The target is FliS, a bacterial chaperone that holds flagellin before its export. Its sequence is: MYAQNYARTYRANSILTASPGQLVLLLFDAALNSLAIARQACDHAPADPRQYEIVNAQLTKAQKIIAELQGTLNLEAGGDFARTMHQLYDYYDRRLVEANLRKQSAPIAEVERLLGEVRNAWSEMLRQQETSVPSPALHHVA

The site is a helical surface on which aromatic and aliphatic side chains lie among polar and charged ones. The starting binder, a 68-residue miniprotein, meets it mainly through its second and fourth helices. Its sequence is: SDDDDDVANFNSEKAVELFYALMEMGADEEVTEEDVKEALKEKAPKKDRPVYFRLFKIFKRQFKAAKQ

The predicted pose of the binder on its target:
Amino acid sequence: MYAQNYARTYRANSILTASPGQLVLLLFDAALNSLAIARQACDHAPADPRQYEIVNAQLTKAQKIIAELQGTLNLEAGGDFARTMHQLYDYYDRRLVEANLRKQSAPIAEVERLLGEVRNAWSEMLRQQETSVPSPALHHVA
Amino acid sequence: SDDDDDVANFNSEKAVELFYALMEMGADEEVTEEDVKEALKEKAPKKDRPVYFRLFKIFKRQFKAAKQ
């Protein structure tokens, strides 16, 4: 309950005041949420064919968010990493296109896992920056 | 070495730059784990190096998959 409320509140505030690193994290989480919905819909679709409309919509949404993530990261990188980052995200996109064409959850789960690994490393990297700057208010235990 | 325990003035901008550098190193099949460990001595606080090294290995695996 409280964790869900904090995440929703945090997301709203982060959009208005987000650092570049926090914006990237929000984009990771939005893409992963759409992938999870698509994967679950794909798993239920044999019993409920209406789920295929959800699969298509959520995979399309995830692909658009991944493209925005690439654009955001390219702005932060200053250009030299754009080609390399594009290779990785192009791979994700190809797997999601395959999943949508074949209505298969396995390629969705693979991209979800791969993107999640990068997201978690990014989050840990940002968290370590916060602990490198002393903040007595953040260390108070009630 | 012992004098590499802290990188002065490490901040979020340097962390983002390091993230991109690790991605580039992971994409390059000629880069070894020892090359990365040496780079991290120059670029990251000692306490953070395990997280950054894991990030390199994540990228290395994913770029290998992407090229197949």

All structures here are predictions, and every binding effect is computed from them, not measured. Each candidate carries one or more swaps in the binder and is compared with the working design, the best one up to that point.

The first candidate changes glutamine 62 to threonine. In the binder's fourth helix, Gln62 hydrogen-bonds to target Tyr92 and Glu117 and to the backbone of Leu114, whose side chain it also touches. Computed binding goes down, and the swap is dropped. The binder can no longer be placed reliably, perhaps because threonine is too short to reach these partners together.

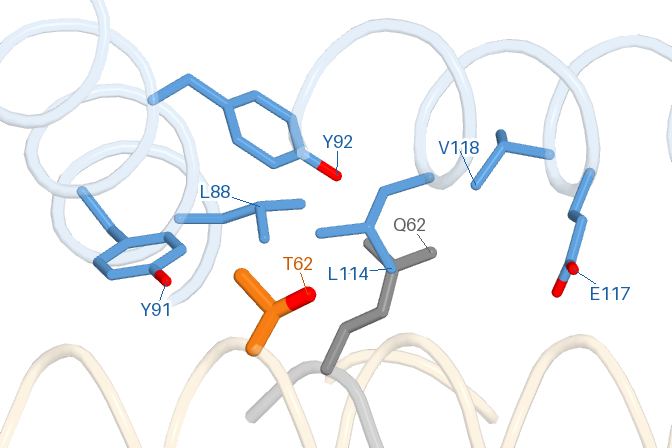
Glutamine 62 to threonine near target Tyr92, Leu114 and Glu117, with the old side chain gray, the new one orange and target residues blue. Here and below, any dashes link polar atoms that lie close in one sampled model; the text counts only contacts that most of the models share.

Next come valine 51 to phenylalanine and tyrosine 52 to glutamate, in the same helix. Val51 rests against target Glu124 and Gln128, while Tyr52 covers Met125 and hydrogen-bonds to Gln129. The pair underperforms in silico and is set aside. No dependable complex emerges; a bulky ring at 51 or a charge beside the target's methionine could each be responsible.

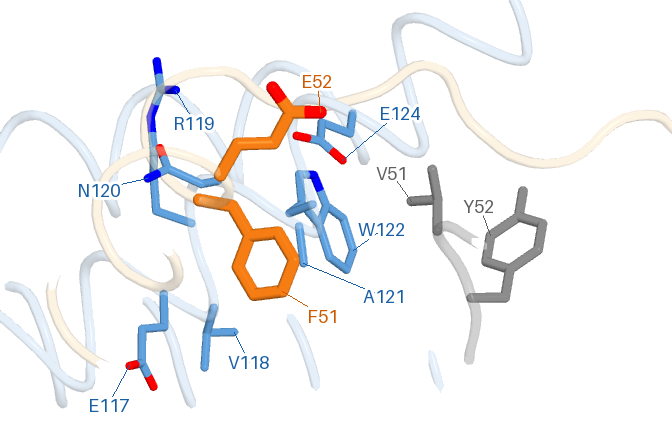
Valine 51 to phenylalanine and tyrosine 52 to glutamate, overlaid on the earlier pose near target Ala121, Trp122 and Glu124.

Tyrosine 20 to leucine, lysine 47 to histidine and glutamine 62 to tryptophan are tried together. Tyr20, in the second helix, bonds to the backbone of target Leu73 and contacts Leu73, Glu76, Ala77 and Phe81. Lys47 bonds to target Ser132, and Gln62 holds its polar network. The calculation disfavors this candidate, leaving the working design unchanged. Its placement is uncertain, plausibly because hydrogen bonds are disturbed at three places at once.

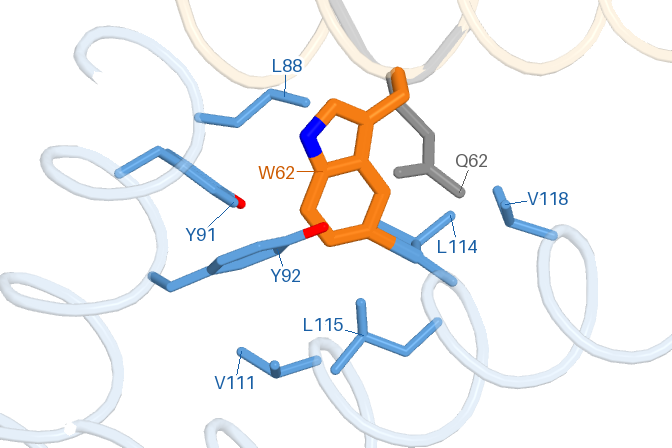
Glutamine 62 to tryptophan among target Leu88, Tyr91, Tyr92 and Leu114.

Alanine 65 to isoleucine alters a residue near the end of the fourth helix that only grazes target Tyr91. The predicted effect is positive, and this becomes the working design. Ile65 lies against the Tyr91 ring, probably burying surface that a methyl group leaves open. Elsewhere, binder Glu24 and Val51 gain contact with target Thr84 and Met125 respectively, while Lys47 loses its bond to Ser132.

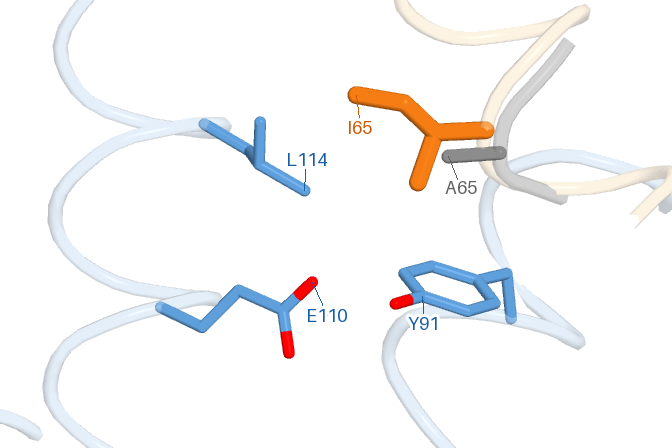
Alanine 65 to isoleucine beside target Tyr91, Glu110 and Leu114.

The following candidate combines tyrosine 52 to arginine, phenylalanine 63 to threonine and isoleucine 65 to valine. Tyr52 meets target Met125 and Gln129, Phe63 sits on Thr84, Gln87 and Leu88, and Ile65 on Tyr91. Computed binding falls sharply, so none is kept. The model finds no convincing arrangement. Removing two rings and trimming a third side chain likely costs too much hydrophobic contact.

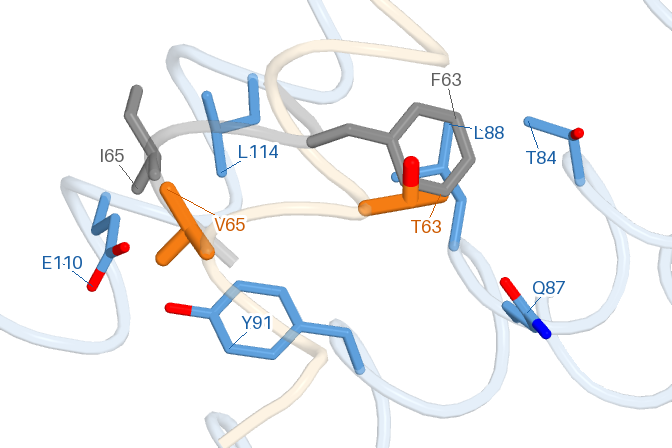
Phenylalanine 63 to threonine and isoleucine 65 to valine near target Thr84, Leu88 and Tyr91.

Alanine 15 to lysine and phenylalanine 19 to tyrosine, both in the second helix, accompany glutamine 62 to arginine. Ala15 touches target Met125, Phe19 nestles against Leu73, Val118 and Trp122, and Gln62 bridges Tyr92, Leu114 and Glu117. This set is strongly disfavored by the calculation and is discarded. With no trustworthy pose, the cause is open, though a charge and a hydroxyl on a nonpolar patch are reasonable suspects.

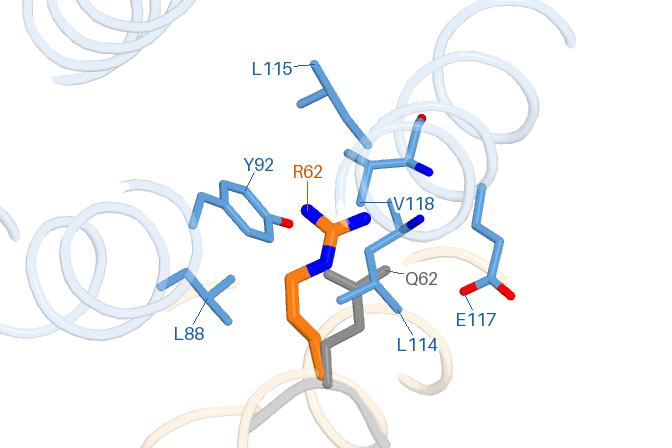
Glutamine 62 to arginine, overlaid on the earlier pose near target Tyr92, Leu114 and Glu117.

Alanine 27 to valine enlarges a second-helix residue that just brushes target Thr84 and Gln87. The predicted effect is strongly negative, and alanine stays. The complex loses its defined pose, which such slight contacts do not explain. A branched side chain may crowd this spot or strain the helix, since valine suits helices less than alanine does.

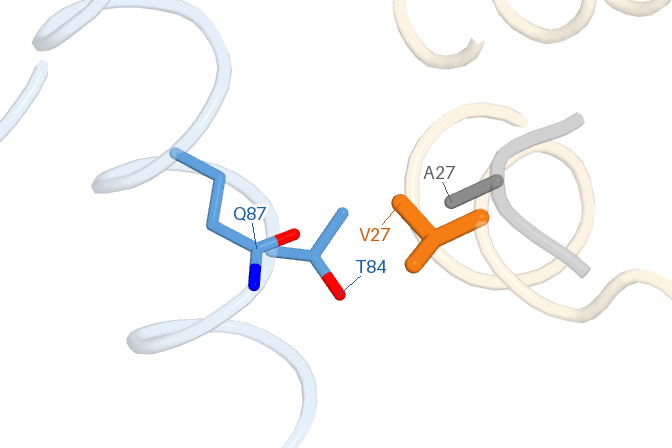
Alanine 27 to valine facing target Thr84 and Gln87.

Another candidate takes serine 12 to alanine, glutamate 17 to arginine and isoleucine 65 to glutamine. Ser12 hydrogen-bonds to target Ser19 and touches Pro20, Glu17 has no consistent partner, and Ile65 covers Tyr91. It underperforms in silico and is not adopted. The docking is unresolved; losing the serine's bond or putting a polar amide against Tyr91 might account for the decline.

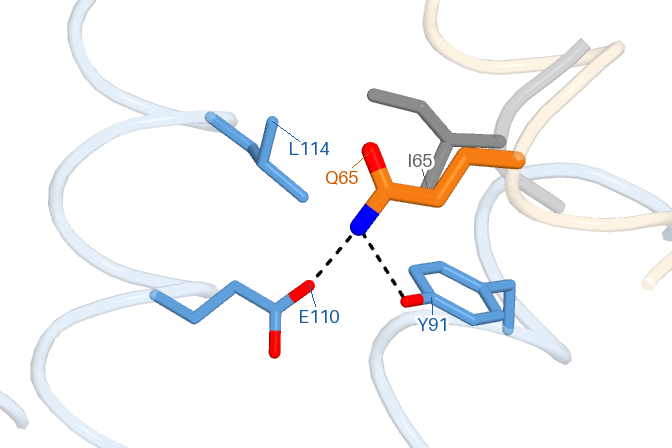
Isoleucine 65 to glutamine near target Tyr91, Glu110 and Leu114.

Tyrosine 20 to isoleucine is paired with aspartate 48 to phenylalanine. In the current model, Tyr20 bonds to target Asn74 and also touches Ala77, Phe81 and Met85, while Asp48, early in the fourth helix, bonds to Gln129. Computed binding rises steeply, and both swaps enter the working design. Ile20 contacts target Leu73, Glu76, Ala77 and Phe81, and Phe48 spreads across Gln128, Gln129 and Ser132. Binder Val7 and Phe10 gain contacts at that same end. A ring can cover the flat amides of glutamines, which may help, but the two swaps cannot be credited separately.

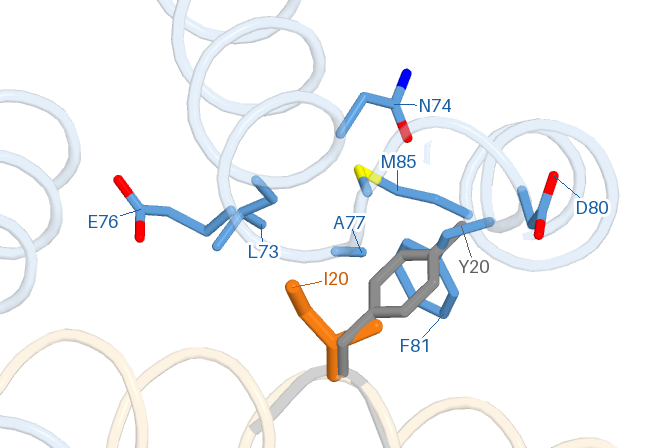
Tyrosine 20 to isoleucine among target Leu73, Glu76, Ala77 and Phe81.

The next swaps are isoleucine 20 to tyrosine, leucine 55 to isoleucine and alanine 66 to methionine. Ile20 occupies the patch around target Leu73 and Phe81, Leu55 touches Ala121, and Ala66 touches Tyr91. The candidate outperforms the working design in silico and replaces it. Tyr20 bonds to the target Leu73 backbone and extends to Met85 and Trp122, Met66 reaches Gln87 as well as Tyr91, and Ile55 only skims Ala121. Broader coverage at 20 and 66 is the likely benefit, which hints that the preceding gain owed more to Phe48 than to Ile20.

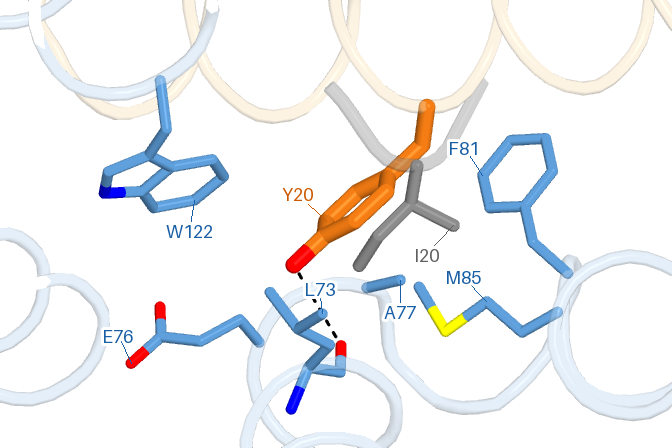
Isoleucine 20 to tyrosine beside target Leu73, Phe81, Met85 and Trp122.

Aspartate 5 to glutamate, methionine 23 to alanine and arginine 61 to asparagine follow. Asp5, in the first helix, has no stable target partner; Met23 lies across target Phe81, Thr84 and Met85; and Arg61 forms a salt bridge with Glu117. The calculation favors the combination, and all three are carried forward. Ala23 touches only target Met85, Glu5 and Asn61 make no lasting contact, and binder Phe59 shifts from Val118 to Met85. Hydrogen bonds from binder Tyr20 and Glu24 also disappear. These mostly lost contacts do not explain the gain, though a smaller residue at 23 might let the helices settle differently.

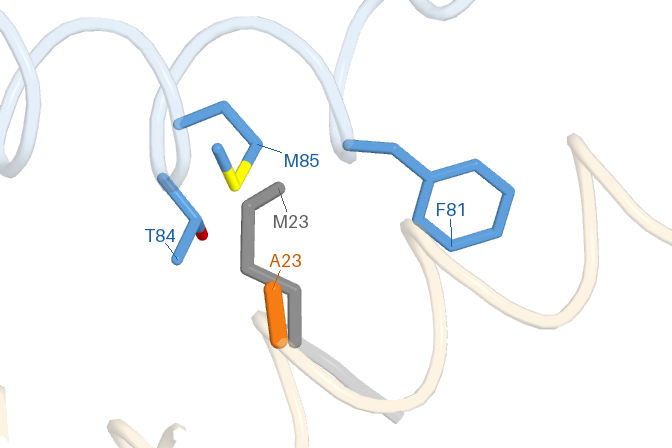
Methionine 23 to alanine opposite target Phe81, Thr84 and Met85.

Phenylalanine 48 to tyrosine and phenylalanine 63 to tyrosine add hydroxyls to rings resting, respectively, on target Gln128 and on Thr84 and Leu88. The predicted effect is negative, so both phenylalanines remain. Tyr48 bonds to target Ser132 and the Gln128 backbone, and Tyr63 to the Thr84 backbone. The new bonds may not repay the cost of stripping water from the hydroxyls.

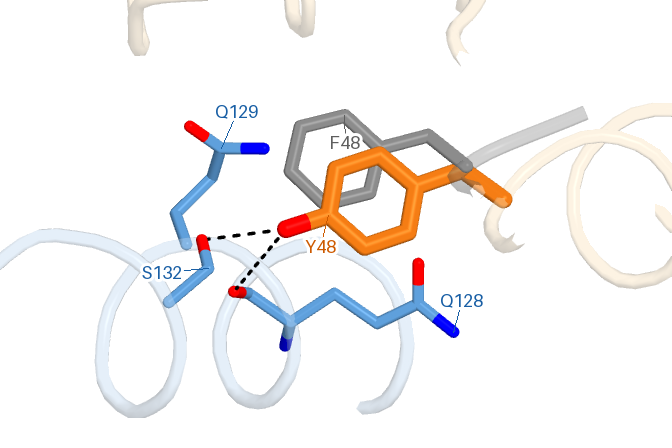
Phenylalanine 48 to tyrosine near target Gln128, Gln129 and Ser132.

Glutamate 24 to lysine comes with glutamine 62 to histidine. Glu24 leans on target Phe81, and Gln62 still bonds to Tyr92, Glu117 and the Leu114 backbone. Computed binding declines, and the working design stands. Lys24 gains a salt bridge with target Asp80, while His62 keeps the bonds to Tyr92 and Glu117 but misses the backbone. That loss may matter, as every candidate replacing Gln62 has underperformed, although only threonine was tested alone.

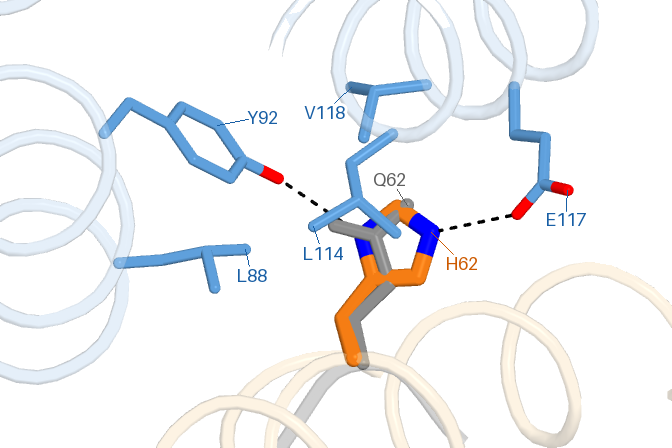
Glutamine 62 to histidine near target Tyr92, Leu114 and Glu117.

Methionine 66 to isoleucine changes a side chain lying on target Tyr91. Computed binding is essentially level, and methionine is retained. Ile66 meets the same ring, suggesting that either nonpolar shape serves here.

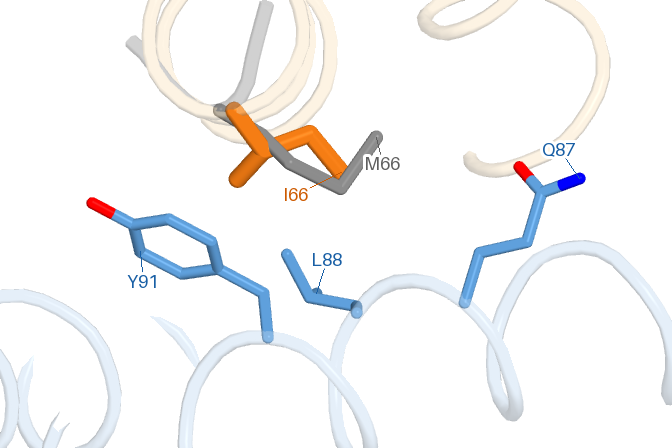
Methionine 66 to isoleucine beside target Gln87, Leu88 and Tyr91.

Valine 7 to glutamine is tested with tyrosine 20 to alanine. Val7 touches target Ser132, and Tyr20 spans Leu73, Phe81, Met85 and Trp122. The calculation disfavors the pair, and neither is taken up. Gln7 hardly reaches the serine, and Ala20 keeps only Phe81. Binder Val16 and Phe19 pick up nearby contacts, but probably cannot make up for the missing ring.

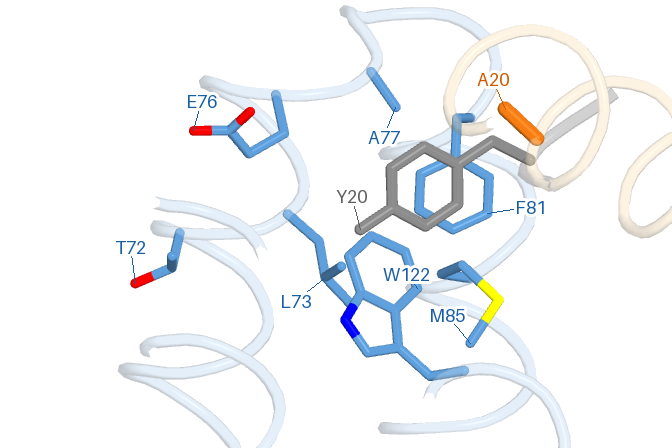
Tyrosine 20 to alanine among target Leu73, Phe81, Met85 and Trp122.

Glutamate 17 to aspartate and glutamate 24 to valine both concern target Phe81, which Glu17 grazes and Glu24 contacts more fully. The predicted effect is neutral, so the working design is kept. Asp17 remains marginal, while Val24 touches target Asp80 and Phe81. These edge positions appear to tolerate some variety.

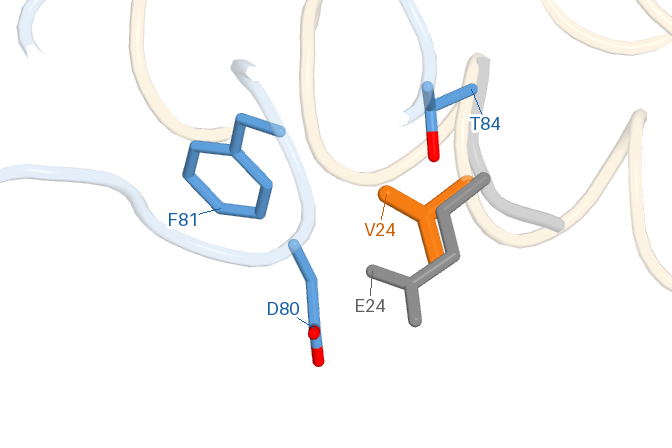
Glutamate 24 to valine near target Asp80, Phe81 and Thr84.

A further candidate brings phenylalanine 10 to tyrosine, phenylalanine 19 to lysine and phenylalanine 48 to methionine. Phe10, in a loop, touches target Gln129; Phe19 sits against Ala121, Trp122 and Met125; and Phe48 covers Gln128. It underperforms by a wide margin in silico and is abandoned. No credible binding mode is found. Burying a lysine in Phe19's hydrophobic seat is the likeliest cause, though it is not isolated.

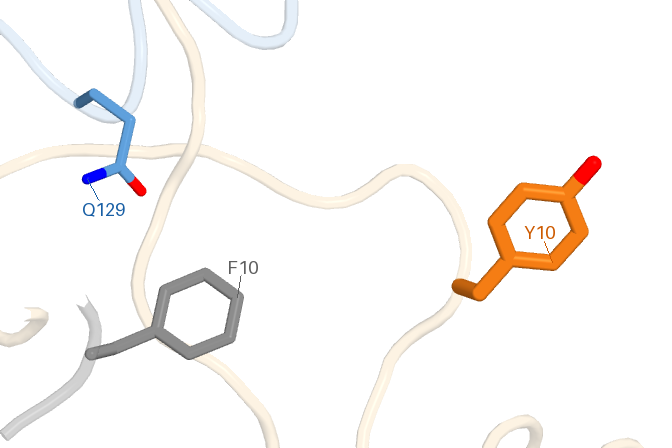
Phenylalanine 10 to tyrosine, overlaid on the earlier pose beside target Gln129.

Alanine 15 to glutamate is joined by phenylalanine 19 to methionine. Ala15 fits against target Met125 and Gln129, next to Phe19 on Ala121, Trp122 and Met125. Computed binding drops substantially, and both are left out. Glu15 retains only target Met125, and Met19 contacts Phe28 and Trp122 instead of the former trio. Binder Tyr20 loses Trp122, and Glu24 comes close to the like-charged target Asp80. A charge at 15, a flexible chain at 19 or both may unsettle this cluster.

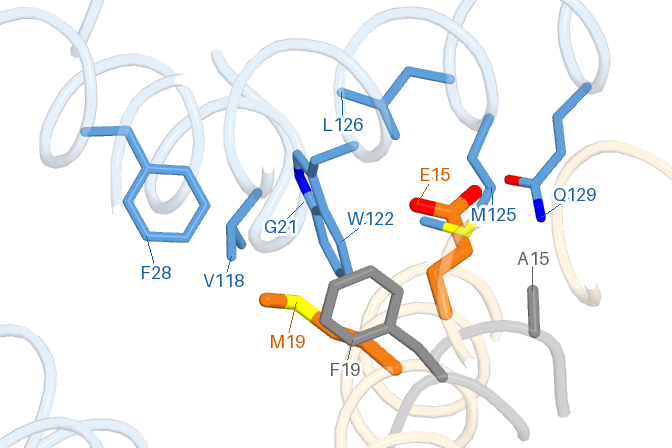
Phenylalanine 19 to methionine and alanine 15 to glutamate near target Phe28, Trp122, Met125 and Gln129.

The best design overall carries Glu5, Ala23, Phe48, Ile55, Asn61, Ile65 and Met66 as its changes from the start. It far outperforms the starting binder in silico, and its interface is predicted with confidence. Its sequence is: SDDDEDVANFNSEKAVELFYALAEMGADEEVTEEDVKEALKEKAPKKFRPVYFRIFKIFKNQFKIMKQ

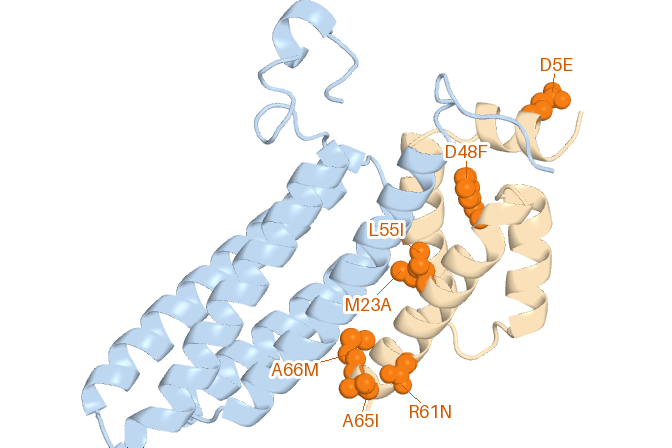
The final complex, with the target pale blue, the binder pale orange and side chains that differ from the start as orange spheres.

For this target, the predictions favor broad hydrophobic coverage anchored by a precise polar contact. On the binder's second helix, that means Phe19 against target Trp122 and Met125, a large residue such as Tyr20 across Leu73, Phe81 and Met85, and small residues at 15 and 27, with alanine also accepted at 23. On the fourth helix, they favor Phe48 over target Gln128, Tyr52 on Met125, and Phe63 on Thr84 and Leu88, beside the unvaried Phe59. Gln62 supplies the anchor, bonding to target Tyr92, Glu117 and the Leu114 backbone. Nonpolar side chains at 65 and 66 suit the area around target Tyr91, although Ile65's direct contact does not persist in the final model.

The calculations argue against replacing Gln62, enlarging Ala27, stripping the ring from 19 or 63, and placing charges at 15, 19 or 52, with the caution that most of these swaps were tested only in combination. Extra hydrogen bonds or salt bridges are no guarantee of better predicted binding here: candidates that add them at 24, 48 and 63 underperform, while one that gives up the salt bridge at 61 is favored.